The target is an RNA polymerase sigma-70 region 2 domain-containing protein from an unclassified Pseudonocardia.

Target sequence: MTMPASTQHHLDSDSTDALLTATGLGDLDAFAAFYDRTAATVFGMLDTGTQATERVYLSVWRAAPEFRPSRRSAYATLMMAIRRELADQFLRHGQLEA

Starting antibody Fv, numbered sequentially along each chain: VH: QVQLQQSGPELVKPGASVKISCKASGYNIGIRGMNWVKQRPGQGLEWIGRILPILGQNNYSEKFKGKATLTADKSSSTAYMHLSSLTSVDSAVYFCARFWTYDISKPKSGYWGQGTSVTVSS VL: DILLTQSPAILSVSPGERVSLSCRASQSVSNKLHWYQQRTNGSPRPLIKYATTLDSGIPSRFSGSGSGTDFTLNINSVESEDIADYFCQQHKQIPTTFGAGTKLELK

A model of the two together, with the target as the first chain:
């Protein structure tokens, strides 16, 4: 059986790294699948509203073209975006108290 | 758990406009967006369009350009479809839907609202 | 636009029979062909995604096959609860399109 490139889904046999690689090529289905797979983790870690989650995923979308799985995993990339969001929230809170 | 809850039925006169709402819970509407589908009585389904707020994208079926306008309010997690200049052919049930993606770790990723009936009568 | 042609339009069967519903695309959609069940006054219910994969909670009597342009939905042994309309959808290109449906009814 030959598998056309369009039937080798980034979803059914691919790692989260493959989803982010495809996202970096502009694949919106891959981005949606990446969100579906990872969103519960992001929501659990941020303890914040919808806007914080959007900022994380937009950051991932913008970084995805430079993503290389040989350098770090997709989960590590997501975690970096989450930690940046948490740091930004802390600075905003500190500025209000200052 | 994802839920899509649509506004109630509309009975309107020809030439009027309606705005149908679809409140999404359990996911981020800004990131996953929303699709809209029309079904006339006893007929099949027609895709109207999609809004994807995170990327500023709205896509419309050519048939519905000028008829439907899609918007979203991310703070209330609600998508809207505005239908203008209604005539009898616009009488239908309208669904909002989040179409699925294939992901073996998330086998259920597609969801549909309960539908909103629009009746245009004189 | 990609036209999806479903046949037959109406299929009358006895409980326990095996049925096959056809969906043909006017051009290749690879495996991006999906099946829905819709009962009277209900919302479309996802059945089969990507031609062959059962959605969560769908009974194993349902199966799908095909790729490219010719697709089939099978119901191994029809039950009374399977009385509904069945639609195919392609999601290969915008606009996504649906077939006109097959109405399944009991004799």

All structures and outcomes described here are model predictions, and none comes from an experiment.

The first variant pairs H:I31F with H:G110M (H: and L: mark the antibody's heavy and light chains, and target residues have no prefix). Predicted affinity decreases. In the starting design, H:I31 in CDR-H1 rests against Y35, T53, E54 and Y57 on the target's helices, while H:G110 in CDR-H3 makes no lasting contact. The variant cannot be placed reliably on the target, so its contacts cannot tell us which mutation is responsible. The starting design remains the parent sequence.

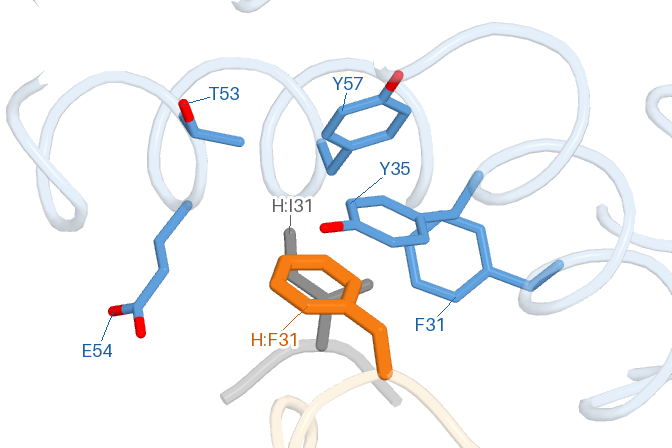
H:I31F beside F31, Y35, T53, E54 and Y57, with the old side chain in gray, the new one in orange and target residues in blue. Only one of the repeated predictions is pictured each time, with dashes for its possible hydrogen bonds; some don't hold up in repeat predictions, and the text doesn't count them.

With H:L52F and H:I54L, both in CDR-H2, predicted affinity stays about the same. H:F52 meets L28, as the leucine did. H:L54 keeps L58 but trades F31 and Y57 for E54. The antibody shifts, bringing H:R50 against L28 and H:L55 against F31, while H:N28 loses its backbone hydrogen bond to Y35 and H:R98 its salt bridge to D36. These gains and losses may cancel, and neither mutation is kept.

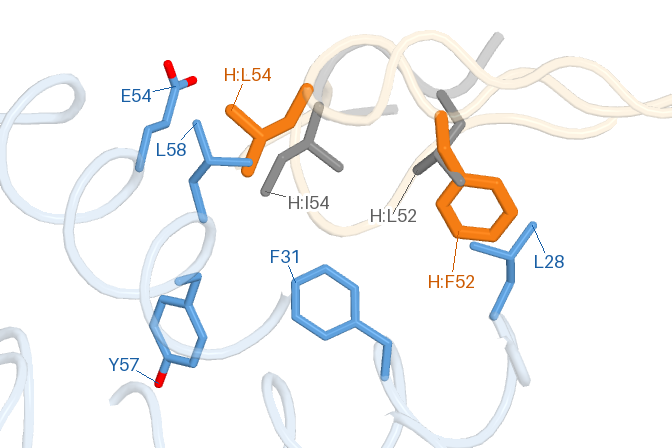
H:L52F and H:I54L with target residues L28, F31, E54, Y57 and L58.

Combining H:L52I with H:S105W leaves predicted affinity essentially unchanged. Isoleucine preserves the contact with L28. In CDR-H3, H:S105 hydrogen-bonds to R37, whereas the tryptophan only grazes it. H:R98 also loses its salt bridge to D36, but H:R50 and H:Q57 reach L28 and H:L55 reaches F31, so added packing may offset the lost polar bonds. The parent sequence stands.

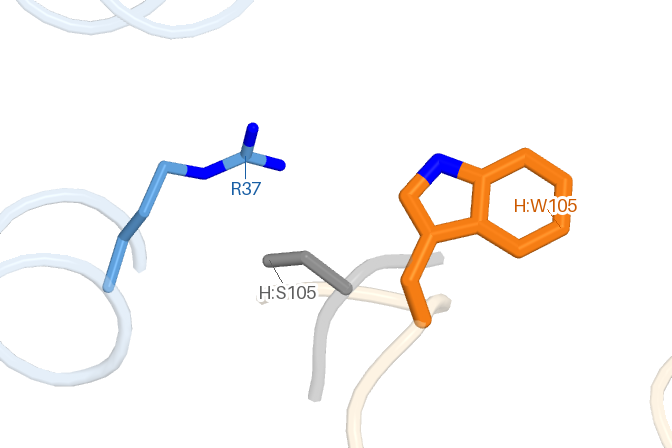
H:S105W next to target residue R37.

Next come H:I31L and L:N31Q, and predicted affinity decreases sharply. L:N31 in CDR-L1 has no stable contact to lose, but H:I31 sits among Y35, T53, E54 and Y57. Leucine has the same size as isoleucine and branches farther from the backbone, so it might fit there less well. With two mutations and no dependable model of the complex, that is only a guess. Both are dropped.

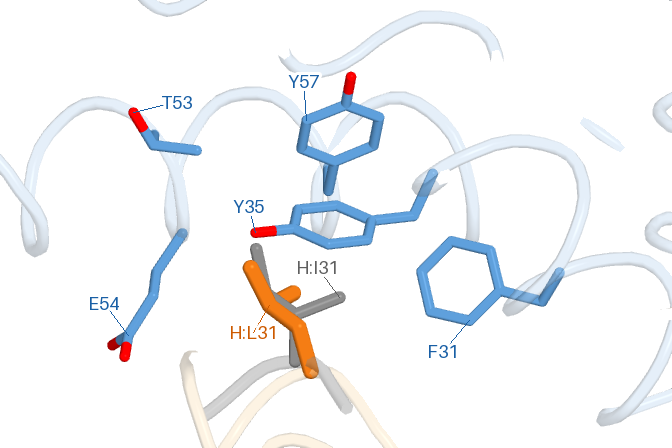
H:I31L among target residues F31, Y35, T53, E54 and Y57.

When H:I31F and H:L52F are made together, predicted affinity increases greatly. H:F31 lies against Y35, E54 and Y57, giving up T53 in this model. H:F52 reaches F31 and A32 as well as L28, the leucine's partner. The antibody settles differently, with H:L55 gaining F31 while H:N28 and H:R32 lose their hold on Y35.

The rings plausibly cover more of this aromatic and aliphatic surface than the smaller side chains do. Yet each has already appeared with another partner and brought no gain, so the credit belongs to the pair. This variant becomes the parent sequence.

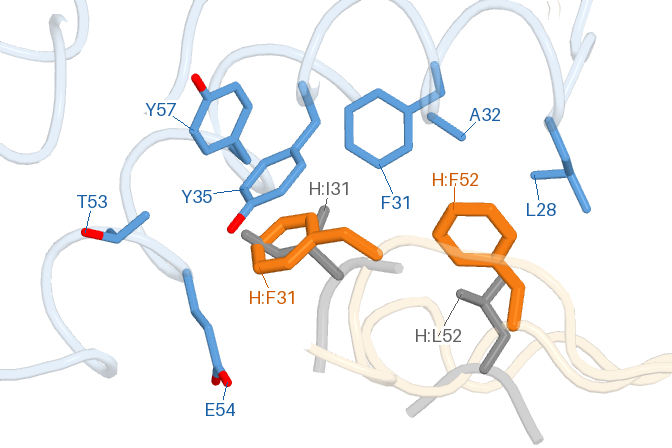
H:I31F and H:L52F with target residues L28, F31, A32, Y35, T53, E54 and Y57.

On this background, H:F52M with H:K106R produces a large decrease in predicted affinity. Methionine retains L28 but loses F31 and A32, and the binding position moves. In CDR-H3, the faint contact of H:K106 with D36 disappears with arginine. A flexible chain may be a poor substitute for a flat ring here, although the two effects cannot be separated. Neither mutation is carried forward.

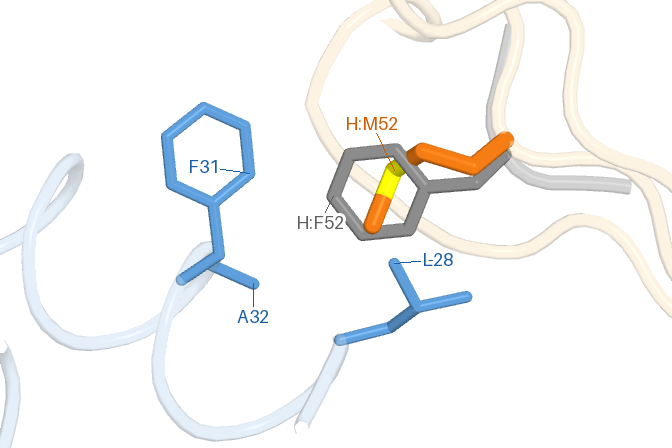
H:F52M near target residues L28, F31 and A32.

The next variant carries H:I54L and L:K92L, and its predicted affinity increases. In the parent sequence H:I54 contacts E54 and L58. Leucine keeps both and adds F31, which suggests that its branching suits this hydrophobic patch in the current arrangement. Neither L:K92 nor L:L92, in CDR-L3, makes a persistent contact, though an indirect effect of removing the charge remains possible. Both mutations join the parent sequence.

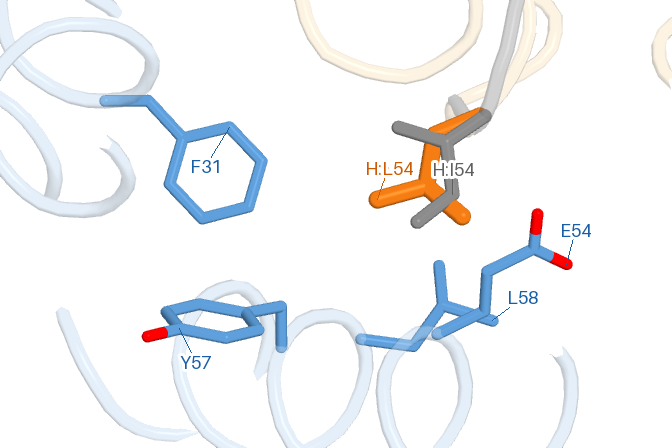
H:I54L with target residues F31, E54, Y57 and L58.

Introducing H:R32S and H:L55R decreases predicted affinity steeply. H:R32 in CDR-H1 forms a salt bridge with D36, and H:L55 in CDR-H2 leans on F31 and W61. Serine cannot supply the positive charge, and arginine puts one where a nonpolar side chain met aromatic rings. Either could be costly, but no trustworthy bound structure emerges to decide between them. The variant is discarded.

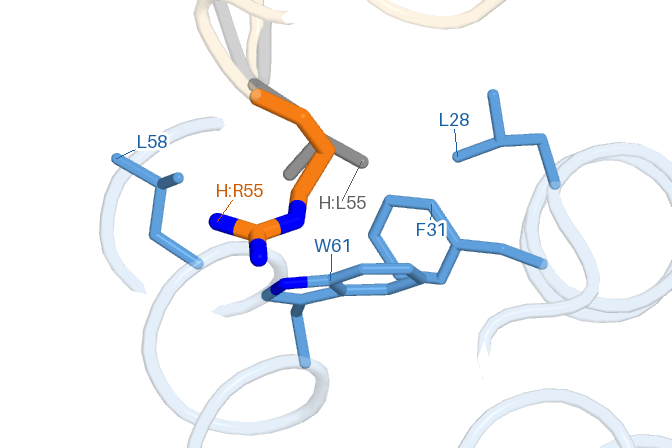
H:L55R, overlaid on the parent sequence's pose, with target residues L28, F31, L58 and W61.

For H:L54R together with L:H91D, predicted affinity decreases greatly. H:L54 fits against F31, E54 and L58, and L:H91 in CDR-L3 just brushes D29. The variant's placement is uncertain, so we can only reason from chemistry. Arginine may disrupt the nonpolar packing despite the nearby E54, and aspartate may repel D29. The parent sequence is retained.

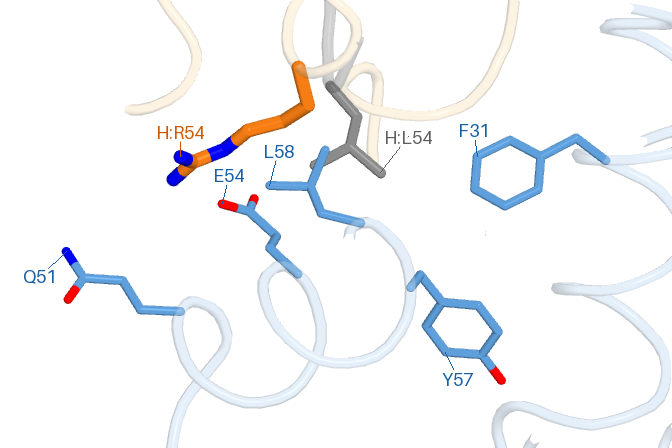
H:L54R, superimposed on the parent sequence's pose, with target residues F31, Q51, E54, Y57 and L58.

Pairing H:F52L with H:T101D brings a marked decrease in predicted affinity. Leucine still reaches L28 and F31, though it offers less surface than the ring, and the antibody shifts. H:T101 in CDR-H3 lightly touches D36, and its replacement puts a negative charge close to that acidic residue. Repulsion and reduced packing may both contribute, and neither mutation is kept.

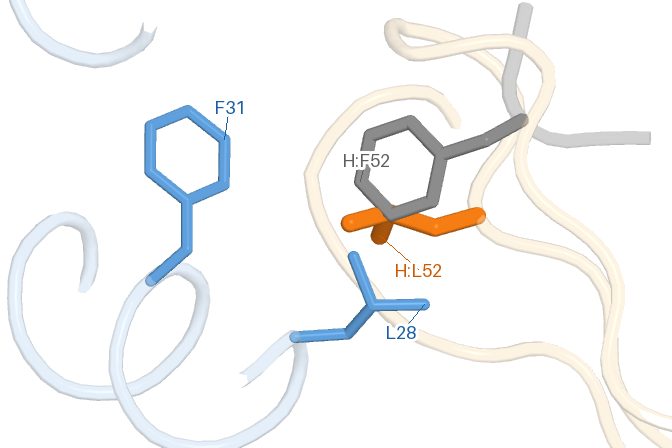
H:F52L beside target residues L28 and F31.

When H:F52L is instead combined with H:G110I, predicted affinity again decreases strongly. The ring that meets L28 and F31 is removed, and a bulky, branched residue replaces a glycine with no regular target contact, which could strain CDR-H3. The model finds no convincing binding position, leaving both explanations open. The parent sequence stays as it is.

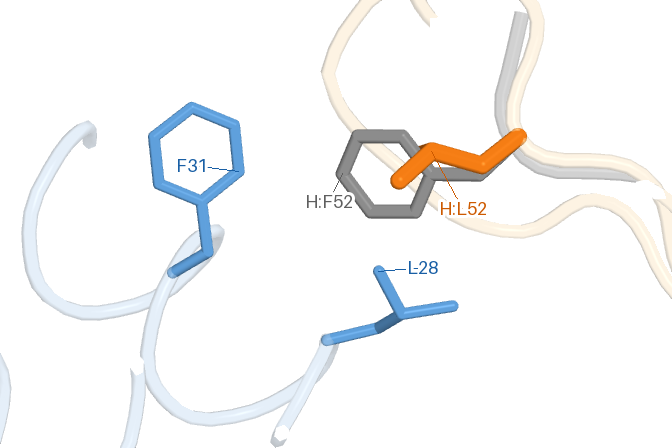
H:F52L, laid onto the parent sequence's pose, with target residues L28 and F31.

With H:L54I and H:T101S, predicted affinity decreases. Isoleucine holds E54 and L58 but loses F31, and serine gives up the slight contact with D36. The antibody moves, and H:Y102 picks up A33. The result is consistent with the H:L54 contact to F31 being useful in this background, though the serine may share the blame. Both mutations are set aside.

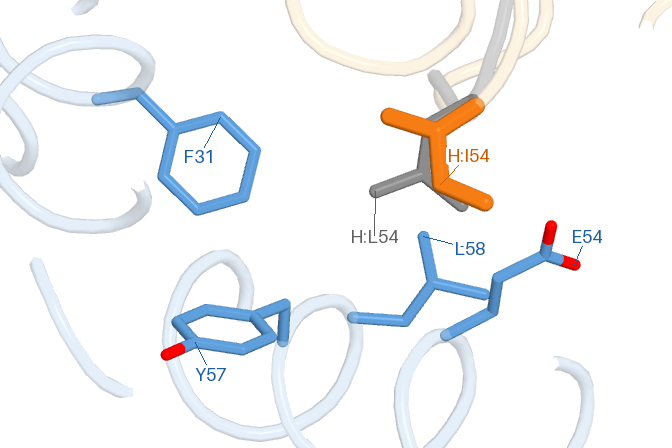
H:L54I among target residues F31, E54, Y57 and L58.

Making H:F52L alongside H:T101S decreases predicted affinity sharply. The contacts alone do not explain this: in the shifted complex, leucine still meets L28 and F31, serine hydrogen-bonds to D36, and H:Q57 gains L28 and W61. However, H:T101S costs less when paired with H:L54I, and H:F52L accompanies a large loss with each of its partners. The ring therefore seems to provide a fit that leucine cannot, even with the same neighbors. The variant is not adopted.

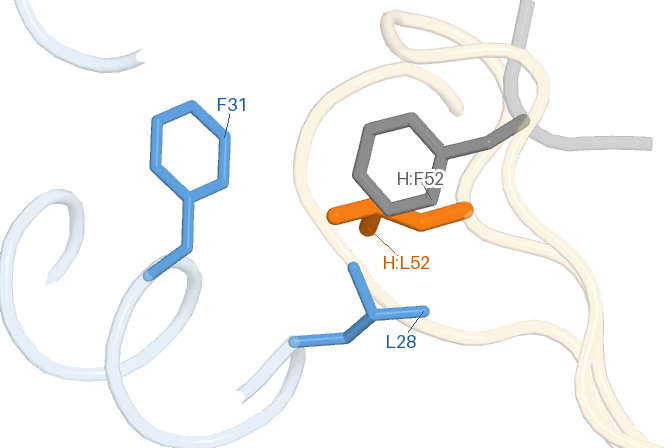
H:F52L with target residues L28 and F31.

Another variant makes H:F52G and H:N59D in CDR-H2, and predicted affinity decreases by a wide margin. Glycine removes the whole side chain that covered L28 and F31 and may loosen the loop. H:N59 only skims L28, and aspartate would bring a charge near that nonpolar residue. These remain inferences, since the complex cannot be modelled with confidence. Neither mutation is retained.

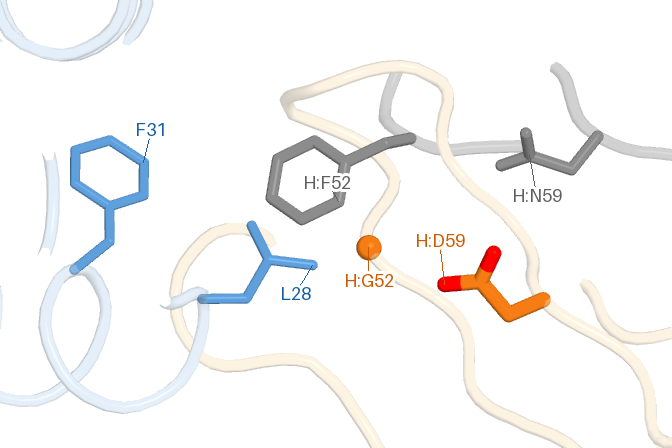
H:F52G and H:N59D near target residues L28 and F31.

After H:N28P and H:L55V, predicted affinity holds roughly steady. H:N28 in CDR-H1 makes only glancing contacts with Y35, T50 and E54, and proline keeps the one with Y35. The shorter H:V55 stays on W61 but loses F31, while H:L54 gains Y57, perhaps in compensation. The pair appears tolerated, but the parent sequence is unchanged.

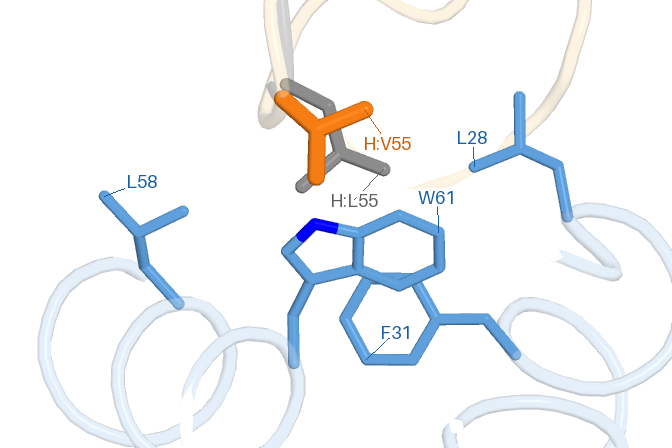
H:L55V with target residues L28, F31, L58 and W61.

The mutations H:L55W and H:Y102N give a steep decrease in predicted affinity. H:L55 sits against F31 and W61, where tryptophan may be too bulky. H:Y102 in CDR-H3 spans L19, D29 and A30, a surface that a small, polar asparagine is unlikely to cover. No reliable placement is found to distinguish these possibilities, and both mutations are dropped.

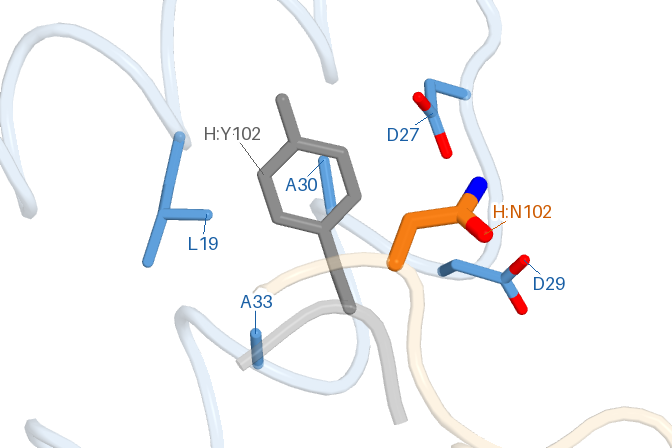
H:Y102N, overlaid on the parent sequence's pose, with target residues L19, D27, D29, A30 and A33.

The best design overall carries H:I31F, H:L52F, H:I54L and L:K92L. Its predicted affinity is far higher than that of the starting antibody, and its interface is modelled with confidence.

Final sequence: VH: QVQLQQSGPELVKPGASVKISCKASGYNIGFRGMNWVKQRPGQGLEWIGRIFPLLGQNNYSEKFKGKATLTADKSSSTAYMHLSSLTSVDSAVYFCARFWTYDISKPKSGYWGQGTSVTVSS VL: DILLTQSPAILSVSPGERVSLSCRASQSVSNKLHWYQQRTNGSPRPLIKYATTLDSGIPSRFSGSGSGTDFTLNINSVESEDIADYFCQQHLQIPTTFGAGTKLELK

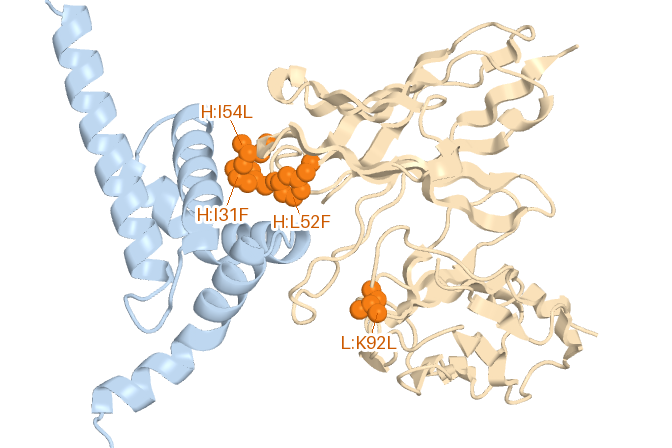
The whole final complex, with the target in pale blue, the antibody in pale orange and the side chains that differ from the start as orange spheres.

Against this target, the predictions favor a heavy chain that covers the exposed nonpolar parts of the helices with closely fitting hydrophobic side chains. They prefer two phenylalanines together: H:F31 against Y35, T53, E54 and Y57, and H:F52 against L28 and F31. With those in place, they favor H:L54 on F31, E54 and L58, and a modest aliphatic residue such as H:L55 or H:V55 beside W61. Around this core, the best design has H:Y102 across L19, D29 and A30, H:R50 on L28 and framework H:K74 on E54, with salt bridges from H:R32 to D36 and from H:D103 to R37. The individual value of these surrounding contacts is untested, and the light chain makes little direct contact.

The clearest thing to avoid is replacing H:F52, since every variant that does so loses much predicted affinity. More tentatively, because the mutations come in pairs, the predictions disfavor arginine in place of H:L54 or H:L55, tryptophan in place of H:L55, acidic residues near D29 or D36, and the loss of H:R32 or H:Y102.